Target, metallo-beta-lactamase domain-containing protein 1: MAEVKVLIEGVHEEKGNKKLKASSTITLIKSDKNIIVDTGSFSDGQKIIDALAKDYLKPEDIDIVVLTHLHIDHTRNTNIFSNAVLYVKHSNSGAKWNISDTTVEAAEFDNLQIAKDVKTILTPGHFPFHISVVVNTQKGVVVIAGDAISKKDALGNIPRFQWNNEEYLRSQKKILDIADYIIPGHGKMFKVEK

Starting antibody Fv: VH: QVQLVQSGAEVKKPGASVKVSCKASGYTSTNNADHWVRQAPGQGLEWMGEILGDDGKTNYNEKFKSRVTMTRDTSTSTVYMELSSLRSEDTAVYYCARYDYDDYEELWGQGTTVTVSS VL: DIQMTQSPSSLSASVGDRVTITCRASQGIYGFLAWYQQKPGKAPKLLIYSASNLQTGVPSRFSGSGSGTDFTFTISSLQPEDIATYYCQQSLKPPYTFGQGTKLEIK

The two are predicted to dock like this:
């Protein structure tokens, strides 16, 4: 069974009119591979390194980086994972980028198994090319939602424009159908109420 | 302008079946979810079921599951709801409703009155 | 099945009044709730989806709030054309049940 740990709890704080502090939740998955889901904002690089060290890992020990989507606050420290393959959907097709030599191949992320007990699913709505990560763990299914579910209070609510409101709500219902626990785009893991 | 046009009123005897049609006119998208909702005289709205756009999967309210069938004919942009073994309590107005995933709109038909009497 | 209970079942108010209708779900539905208006002899019309989002073309005097099990629908200043029956509907999981309705009349 895979293990899942929130390395850095993301933030999404309104700081007054037209100002926002934003960085994504950054999640470590351990299975037959070491996986990072989202890489936070500009200032998070050293925090990631320090958090990994508590698990006796360096950035070079990460095999896969998954970006849930391409907003700046989810993507800014991807390059520190020099030995990883980057999984990202940046168009109607997805891509796997070998970070060390910048080679790329096309990929389809609809229910793609990426490691033992770990797969990607399509969760568009917040962003047109959005994916989430499904992890089978001893305590149940954990879904790393990205901004398909930015926080617990975002379930069933659209306080701001999304790329597509119906797709957003439909993706949330897809996640709720399969998850025992959700790691939101900007917050702590929470348990799905039955 | 897109409209959902339903078939006309029907009078049926107990034990019979009725098939109501719902056709999209002025419409070019096939990416839809269609719902059927009924309303007995003087009563509230009752969700009967749905047929999903891309795979034709149906979800029926358990109350109707043994008697209801929803189908889609994509070549004519028409959805059908068939209710069998009719009873007097099935007397109602039957509405189709469509959510268009491409235009992000919810549309309703005008309703079809089905009367079940001996 | 998720049961939706509206209150009140009927309501009489004057033009310009603030009108409030409540809806309670039998279990948590997060924000997956819609509000509909139905005028006599007409199909229902969606007013609010996702608990608080106004459908395009719906006047701003209509609003919704709530999450979880308790939801509120408000008309800030009642107009003559708002005579109708109002329904909530949960949209979390099938069957997508409606509340029993609230009939709104003008005094």
């Amino acid at each position: 069974m895979a293990e899942v740990k929130v390395l850095i709890e993301g933030v999404h704080e309104e700081k007054g009119n037209k100002k926002l502090k934003a960085s994504s939740t950054i999640t470590l998955i351990k299975s037959d591979k070491n996986i990072i889901v989202d890489t936070g904002s500009f200032s998070d690089g050293q925090k990631i390194i320090d958090a990994l060290a508590k698990d006796y890992l360096k950035p070079e020990d990460i095999d896969i980086v998954v970006l849930t989507h391409l907003h700046i606050d989810h993507t800014r420290n991807t390059n520190i994972f020099s030995n990883a393959v980057l999984y990202v959907k940046h168009s109607n097709s997805g891509a796997k980028w070998n970070i060390s030599d910048t080679t790329v191949e096309a990929a389809e992320f609809d229910n793609l198994q990426i490691a033992k007990d770990v797969k990607t699913i399509l969760t568009p709505g917040h962003f047109p090319f959005h994916i989430s990560v499904v992890v089978n763990t001893q305590k149940g299914v954990v879904v790393i939602a990205g901004d398909a579910i930015s926080k617990k209070d975002a379930l069933g609510n659209i306080p701001r424009f999304q790329w597509n409101n119906e797709e957003y709500l439909r993706s949330q219902k897809k996640i709720l159908d399969i998850a025992d626990y959700i790691i939101p785009g900007h917050g702590k893991m929470f348990k799905v109420e039955k | 302008q897109v409209q959902l046009v339903q078939s006309g009123a029907e009078v049926k005897k107990p034990g019979a079946s009725v098939k109501v049609s719902c056709k999209a006119s002025g419409y070019t998208s096939t990416n839809n979810a269609d719902h059927w909702v009924r309303q007995a005289p003087g009563q509230g709205l009752e969700w009967m079921g749905e047929i999903l756009g891309d795979d034709g999967k149906t979800n029926y309210n358990e109350k109707f599951k043994s008697r209801v069938t929803m189908t889609r004919d994509t070549s004519t942009s028409t959805v059908y709801m068939e209710l069998s073994s009719l009873r007097s309590e099935d007397t109602a107005v039957y509405y189709c409703a469509r959510y268009d995933y491409d235009d992000y709109e919810e549309l309703w038909g005008q309703g079809t009155t089905v009367t079940v009497s001996s | 099945d998720i049961q939706m209970t509206q209150s009140p079942s009927s309501l009489s108010a004057s033009v310009g009044d603030r009108v409030t209708i409540t809806c309670r779900a039998s279990q948590g539905i997060y924000g997956f709730l819609a509000w509909y208006q139905q005028k006599p002899g007409k199909a229902p019309k969606l007013l609010i989806y996702s608990a608080s989002n106004l459908q395009t073309g719906v006047p701003s005097r209509f609003s919704g709030s709530g999450s979880g099990t308790d939801f509120t629908f408000t008309i800030s200043s009642l107009q003559p054309e708002d005579i109708a029956t109002y329904y909530c509907q949960q949209s979390l999981k099938p069957p997508y049940t409606f509340g029993q309705g609230t009939k709104l009349e003008i005094k």

The site comprises a target loop, L155 to I158, and a mostly helical stretch from N164 to L176. Initially, the light chain meets the loop and several helix residues, while CDR-H3 lies against N164, E166 and R170. Binder residues carry H: or L: for the heavy or light chain, and target residues have no prefix. Numbering is sequential along each chain. All structures and changes in binding are computed, with none measured. Each design modifies the template, the best design so far.

Q: What is the effect of combining H:D55E, H:G56S, L:G31L and L:S52R?

A: The set is predicted to be neutral. L:L31 keeps glycine's backbone hydrogen bond with L155 and adds packing against G156 and N157, while the other substituted positions make no lasting contact. The pose shifts, gaining a salt bridge from H:E50 to R170 but losing the L:Y49 hydrogen bond to N165, so gains and losses may cancel. The template stays.

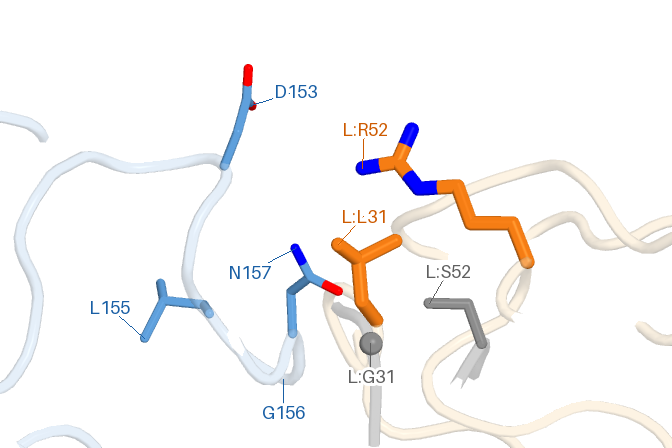
L:G31L and L:S52R with D153 and L155 to N157, showing old side chains in gray, new ones in orange and target residues in blue. The close-ups each come from a single predicted structure, whose polar contacts are dashed; the text follows the consensus of the predictions, so the two can differ.

Q: How does L:F32S, in CDR-L1, fare?

A: It ranks far worse. The template's phenylalanine rests against G156, L169, K173 and L176, whereas the serine design has no reliable pose. A small polar side chain probably cannot cover this largely nonpolar patch.

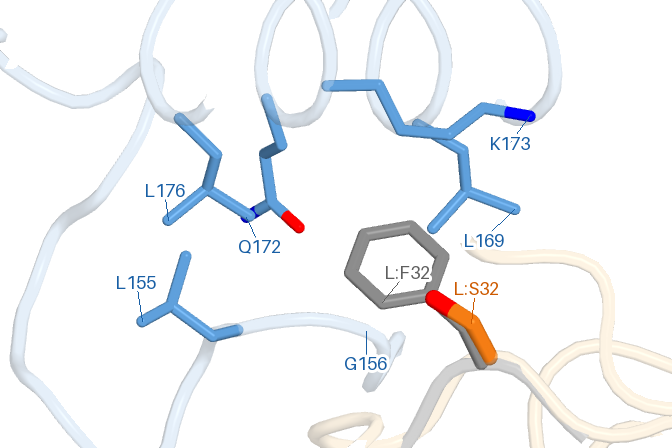
L:F32S overlaid on the template's pose, with G156, L169, K173 and L176.

Q: What about H:Y99F, in CDR-H3?

A: The ranking hardly moves, and the template is retained. Tyrosine lies against E166, while phenylalanine makes no persistent contact, suggesting that this interaction contributes little.

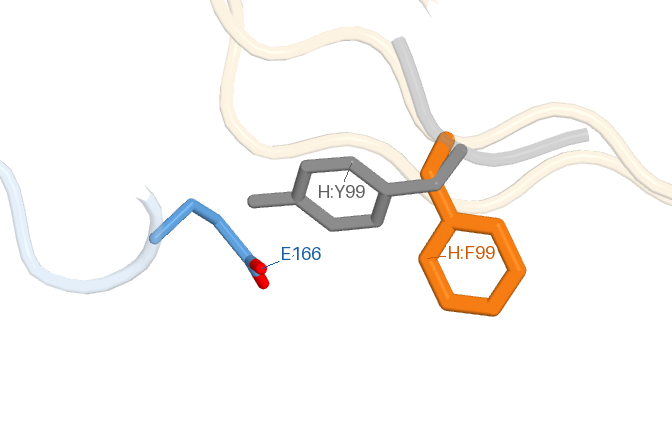
H:Y99F with E166.

Q: What follows from H:Y99N, L:Y30E, L:S50F and L:L92Q together?

A: The calculation strongly disfavors them. In the template, L:Y30 covers L155 and L176, and L:S50 hydrogen-bonds to the G156 backbone. The new design cannot be placed with confidence. Charge beside the leucines or bulk against the loop could be responsible, but neither is tested alone.

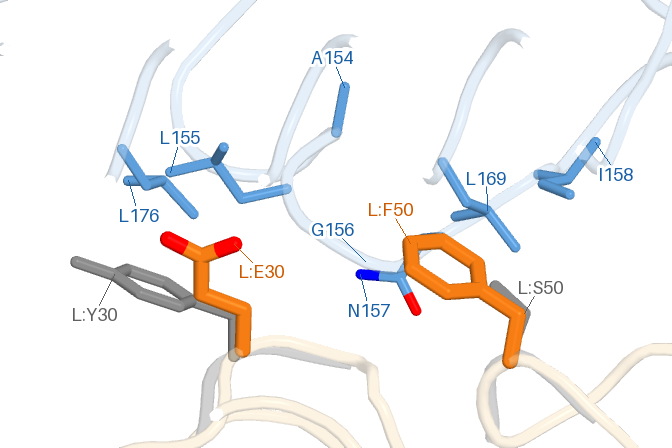
L:S50F and L:Y30E overlaid on the template's pose, with L155, G156, I158 and L176.

Q: Does L:S50G, in CDR-L2, help or hurt?

A: It is expected to hurt greatly. Glycine removes the hydroxyl that bonds to the G156 backbone, and no dependable pose emerges. That bond may anchor the target loop, although glycine's flexibility could also matter.

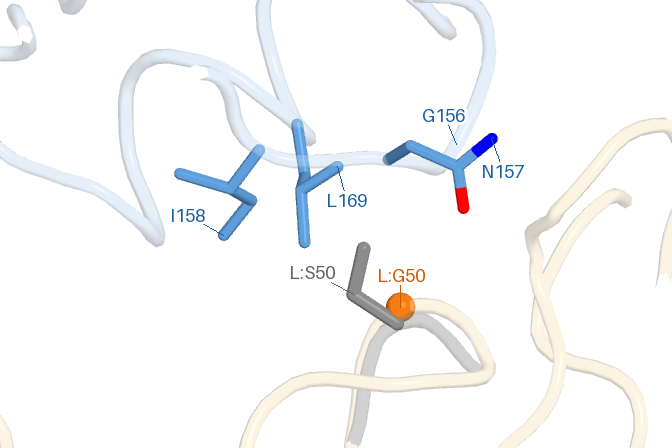
L:S50G with G156, N157, I158 and L169.

Q: How does H:Y104Q, in CDR-H3, compare?

A: This design ranks better and becomes the template. Glutamine preserves tyrosine's packing against N164 and adds a hydrogen bond to the N165 backbone. Its flexible amide seems well suited to this polar end of the helix.

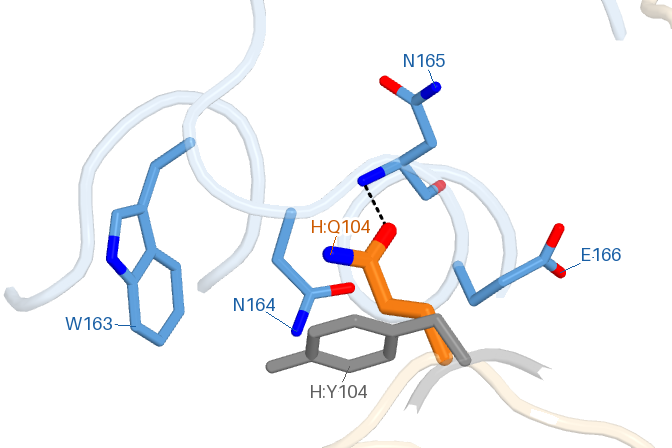
H:Y104Q with W163, N164, N165 and E166.

Q: What does the charge reversal H:D102R do?

A: It is predicted to be neutral and is not adopted. Aspartate sits near the similarly charged E167, while arginine finds no stable partner. Any relief from repulsion may be offset elsewhere: H:Y101 gains a hydrogen bond to R170, but H:N31 loses one to E167.

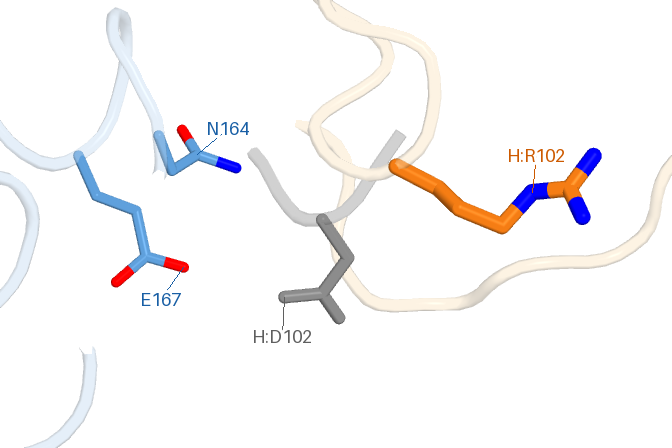
H:D102R with N164 and E167.

Q: What happens when H:Q104S accompanies L:N53K?

A: The design ranks about level, so the template stands. Serine only grazes N164 and E166, without glutamine's hydrogen bond, and lysine trades asparagine's packing against I158 for a faint touch on N165. The contacts do not explain why these losses are tolerated.

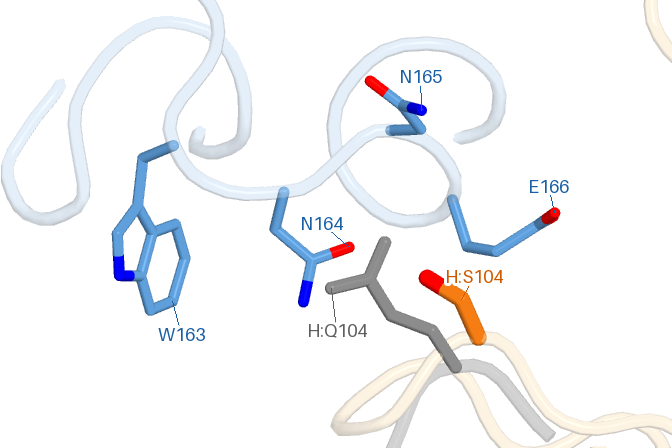
H:Q104S with N164, N165 and E166.

Q: And H:Q104R with L:S50H?

A: This pair is predicted to be strongly deleterious. It replaces the side chains that bond to the N165 and G156 backbones, and the pose becomes uncertain. Histidine may crowd the space beside I158 and L169, though arginine could share the blame.

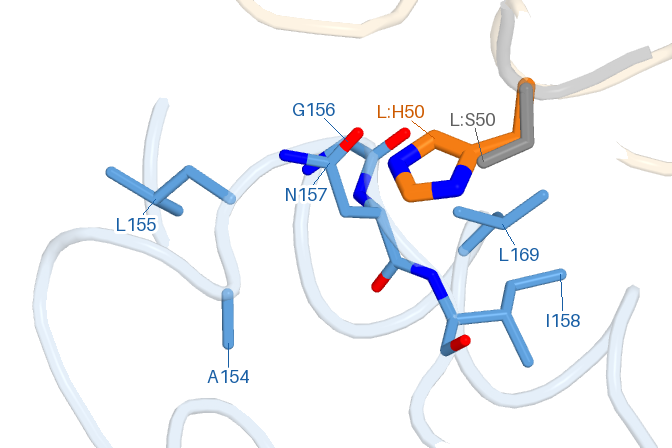
L:S50H overlaid on the template's pose, with G156, I158 and L169.

Q: How do H:D102Q, L:F32R, L:Y49W and L:L92E fare together?

A: They rank far worse. The template's L:F32 covers the nonpolar patch, and framework residue L:Y49 lies against I158, E166 and L169 while bonding to N165. Added charges or a larger ring might disrupt this fit, but without a trustworthy pose the cause remains open.

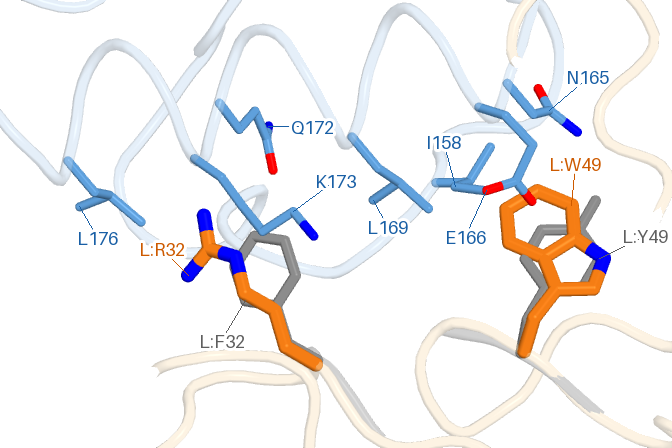
L:F32R and L:Y49W overlaid on the template's pose, with I158, N165, L169, K173 and L176.

Q: What results from H:N31S, H:D102R, H:E105S and L:G31N?

A: The calculation favors this design, and all four substitutions enter the template. L:N31 keeps the backbone bond with L155, adds a side-chain bond to that same backbone and nestles against G156. H:R102 removes the like charge near E167, H:S31 gives up bonds to E167 and R170, and H:105 has no steady contact either way.

The pose shifts, with H:D55 forming a salt bridge to R170 and the H:Y101 backbone bonding to N165 instead of N164. The extra loop contacts plausibly contribute, but no single substitution can be credited.

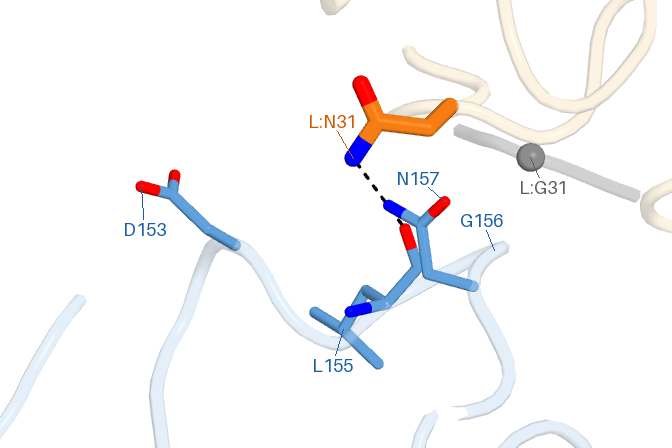
L:G31N with D153, L155, G156 and N157.

Q: What is the effect of H:N32I and L:L33F, in CDR-H1 and CDR-L1?

A: They are expected to help, and both join the template. Neither original residue holds a target contact. Isoleucine now brushes E166, while phenylalanine still has no partner. Elsewhere, L:N31 gains packing against N157 and H:D55 loses its salt bridge. The contacts offer no clear explanation, though the binder's loops may be subtly reshaped.

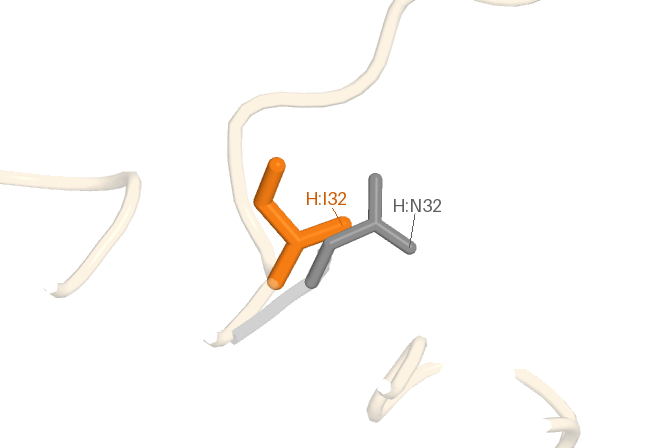
H:N32I, with no target residue near enough to draw.

Q: How does H:Y101F combine with L:S50V?

A: The design ranks far worse. In a shifted pose, H:F101 meets N164, abandoning tyrosine's contacts with N165, E166 and L169. Valine rests against G156, I158 and L169 but cannot supply serine's hydrogen bond. Nonpolar packing seems a poor replacement for that bond, although both substitutions may contribute.

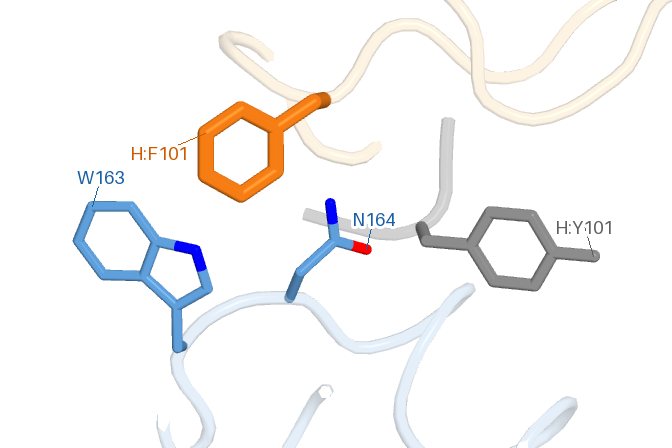
H:Y101F with W163 and N164, the template overlaid on the new pose.

Q: And H:Y101F with L:L92Y?

A: This pair is disfavored by the calculation. H:F101 retains tyrosine's contacts. In CDR-L3, L:Y92 reaches L176 and bonds to the E193 backbone, but leucine's backbone bond to K173 disappears. That loss may outweigh the gains, though a cost from the missing H:Y101 hydroxyl cannot be excluded.

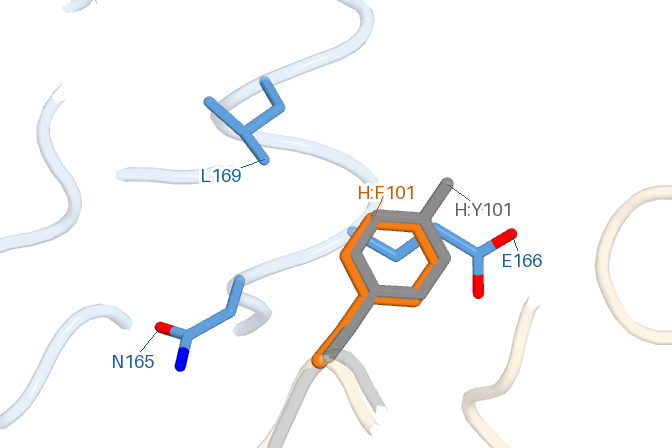
H:Y101F with N165, E166 and L169.

Q: What do H:L52G and H:Q104M do together?

A: They are expected to hurt substantially. Methionine lies against I158, as glutamine does in the current template, while glycine loses leucine's marginal contact with R170. Elsewhere, the links from H:S31 to E166, H:D54 to R170 and L:L92 to K173 vanish. Glycine may loosen CDR-H2, but its effect is not isolated.

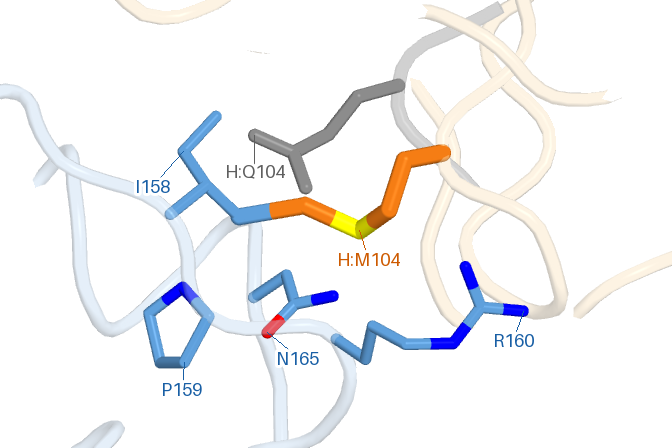
H:Q104M with I158, P159, R160 and N165.

Q: How does L:L92Q fare alone?

A: It ranks worse. The backbone bond to K173 gives way to glancing contacts with K173 and L176, and L:N31 loses its packing against N157. Leucine probably helps position the backbone for that bond, which tyrosine also fails to preserve.

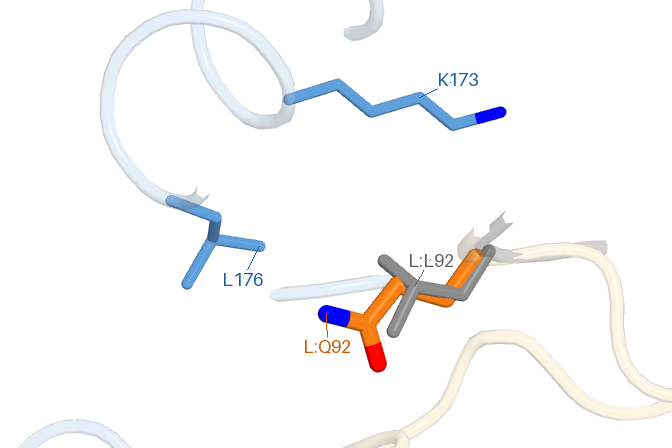
L:L92Q with K173 and L176.

The best design overall is: VH: QVQLVQSGAEVKKPGASVKVSCKASGYTSTSIADHWVRQAPGQGLEWMGEILGDDGKTNYNEKFKSRVTMTRDTSTSTVYMELSSLRSEDTAVYYCARYDYRDQSELWGQGTTVTVSS VL: DIQMTQSPSSLSASVGDRVTITCRASQGIYNFFAWYQQKPGKAPKLLIYSASNLQTGVPSRFSGSGSGTDFTFTISSLQPEDIATYYCQQSLKPPYTFGQGTKLEIK

It carries H:N31S, H:N32I, H:D102R, H:Y104Q, H:E105S, L:G31N and L:L33F. It ranks far better than the starting antibody, and its interface is predicted with confidence.

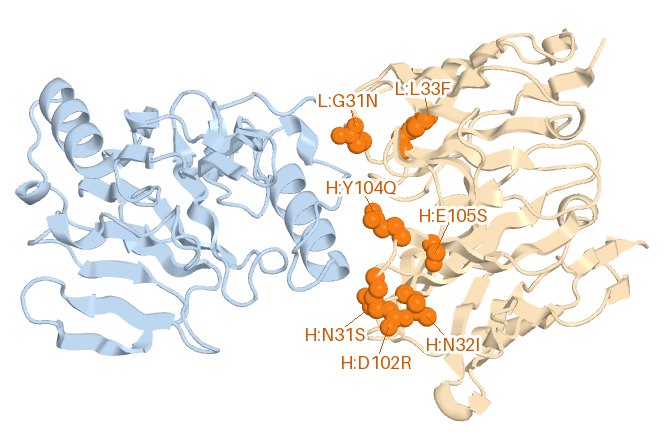
The whole final complex, with the target pale blue, the binder pale orange and side chains that differ from the start as orange spheres.

The predictions favor a binder that combines aromatic packing with hydrogen bonds to the target's exposed loop backbone. L:Y30 and L:F32 cover the patch around L155 and L176, the L:N31 amide bonds to the D153 and L155 backbones, and the small L:S50 hydroxyl reaches G156. K173 is held by L:Y96 and the backbones of L:S91 and L:L92, with leucine preferred at L:92.

On the heavy chain, H:S31 bonds to E166, H:D54 pairs with R170 despite nearby glutamates, and the H:Y101 and H:R102 backbones bond to N165. Glutamine is favored over tyrosine at H:104, although its partner changes with the pose.

The calculations argue most directly against serine at L:32, glycine at L:50 and glutamine at L:92. Every design that replaces L:F32 or L:S50 ranks far worse, so the predictions favor keeping that aromatic ring and that small hydroxyl in place.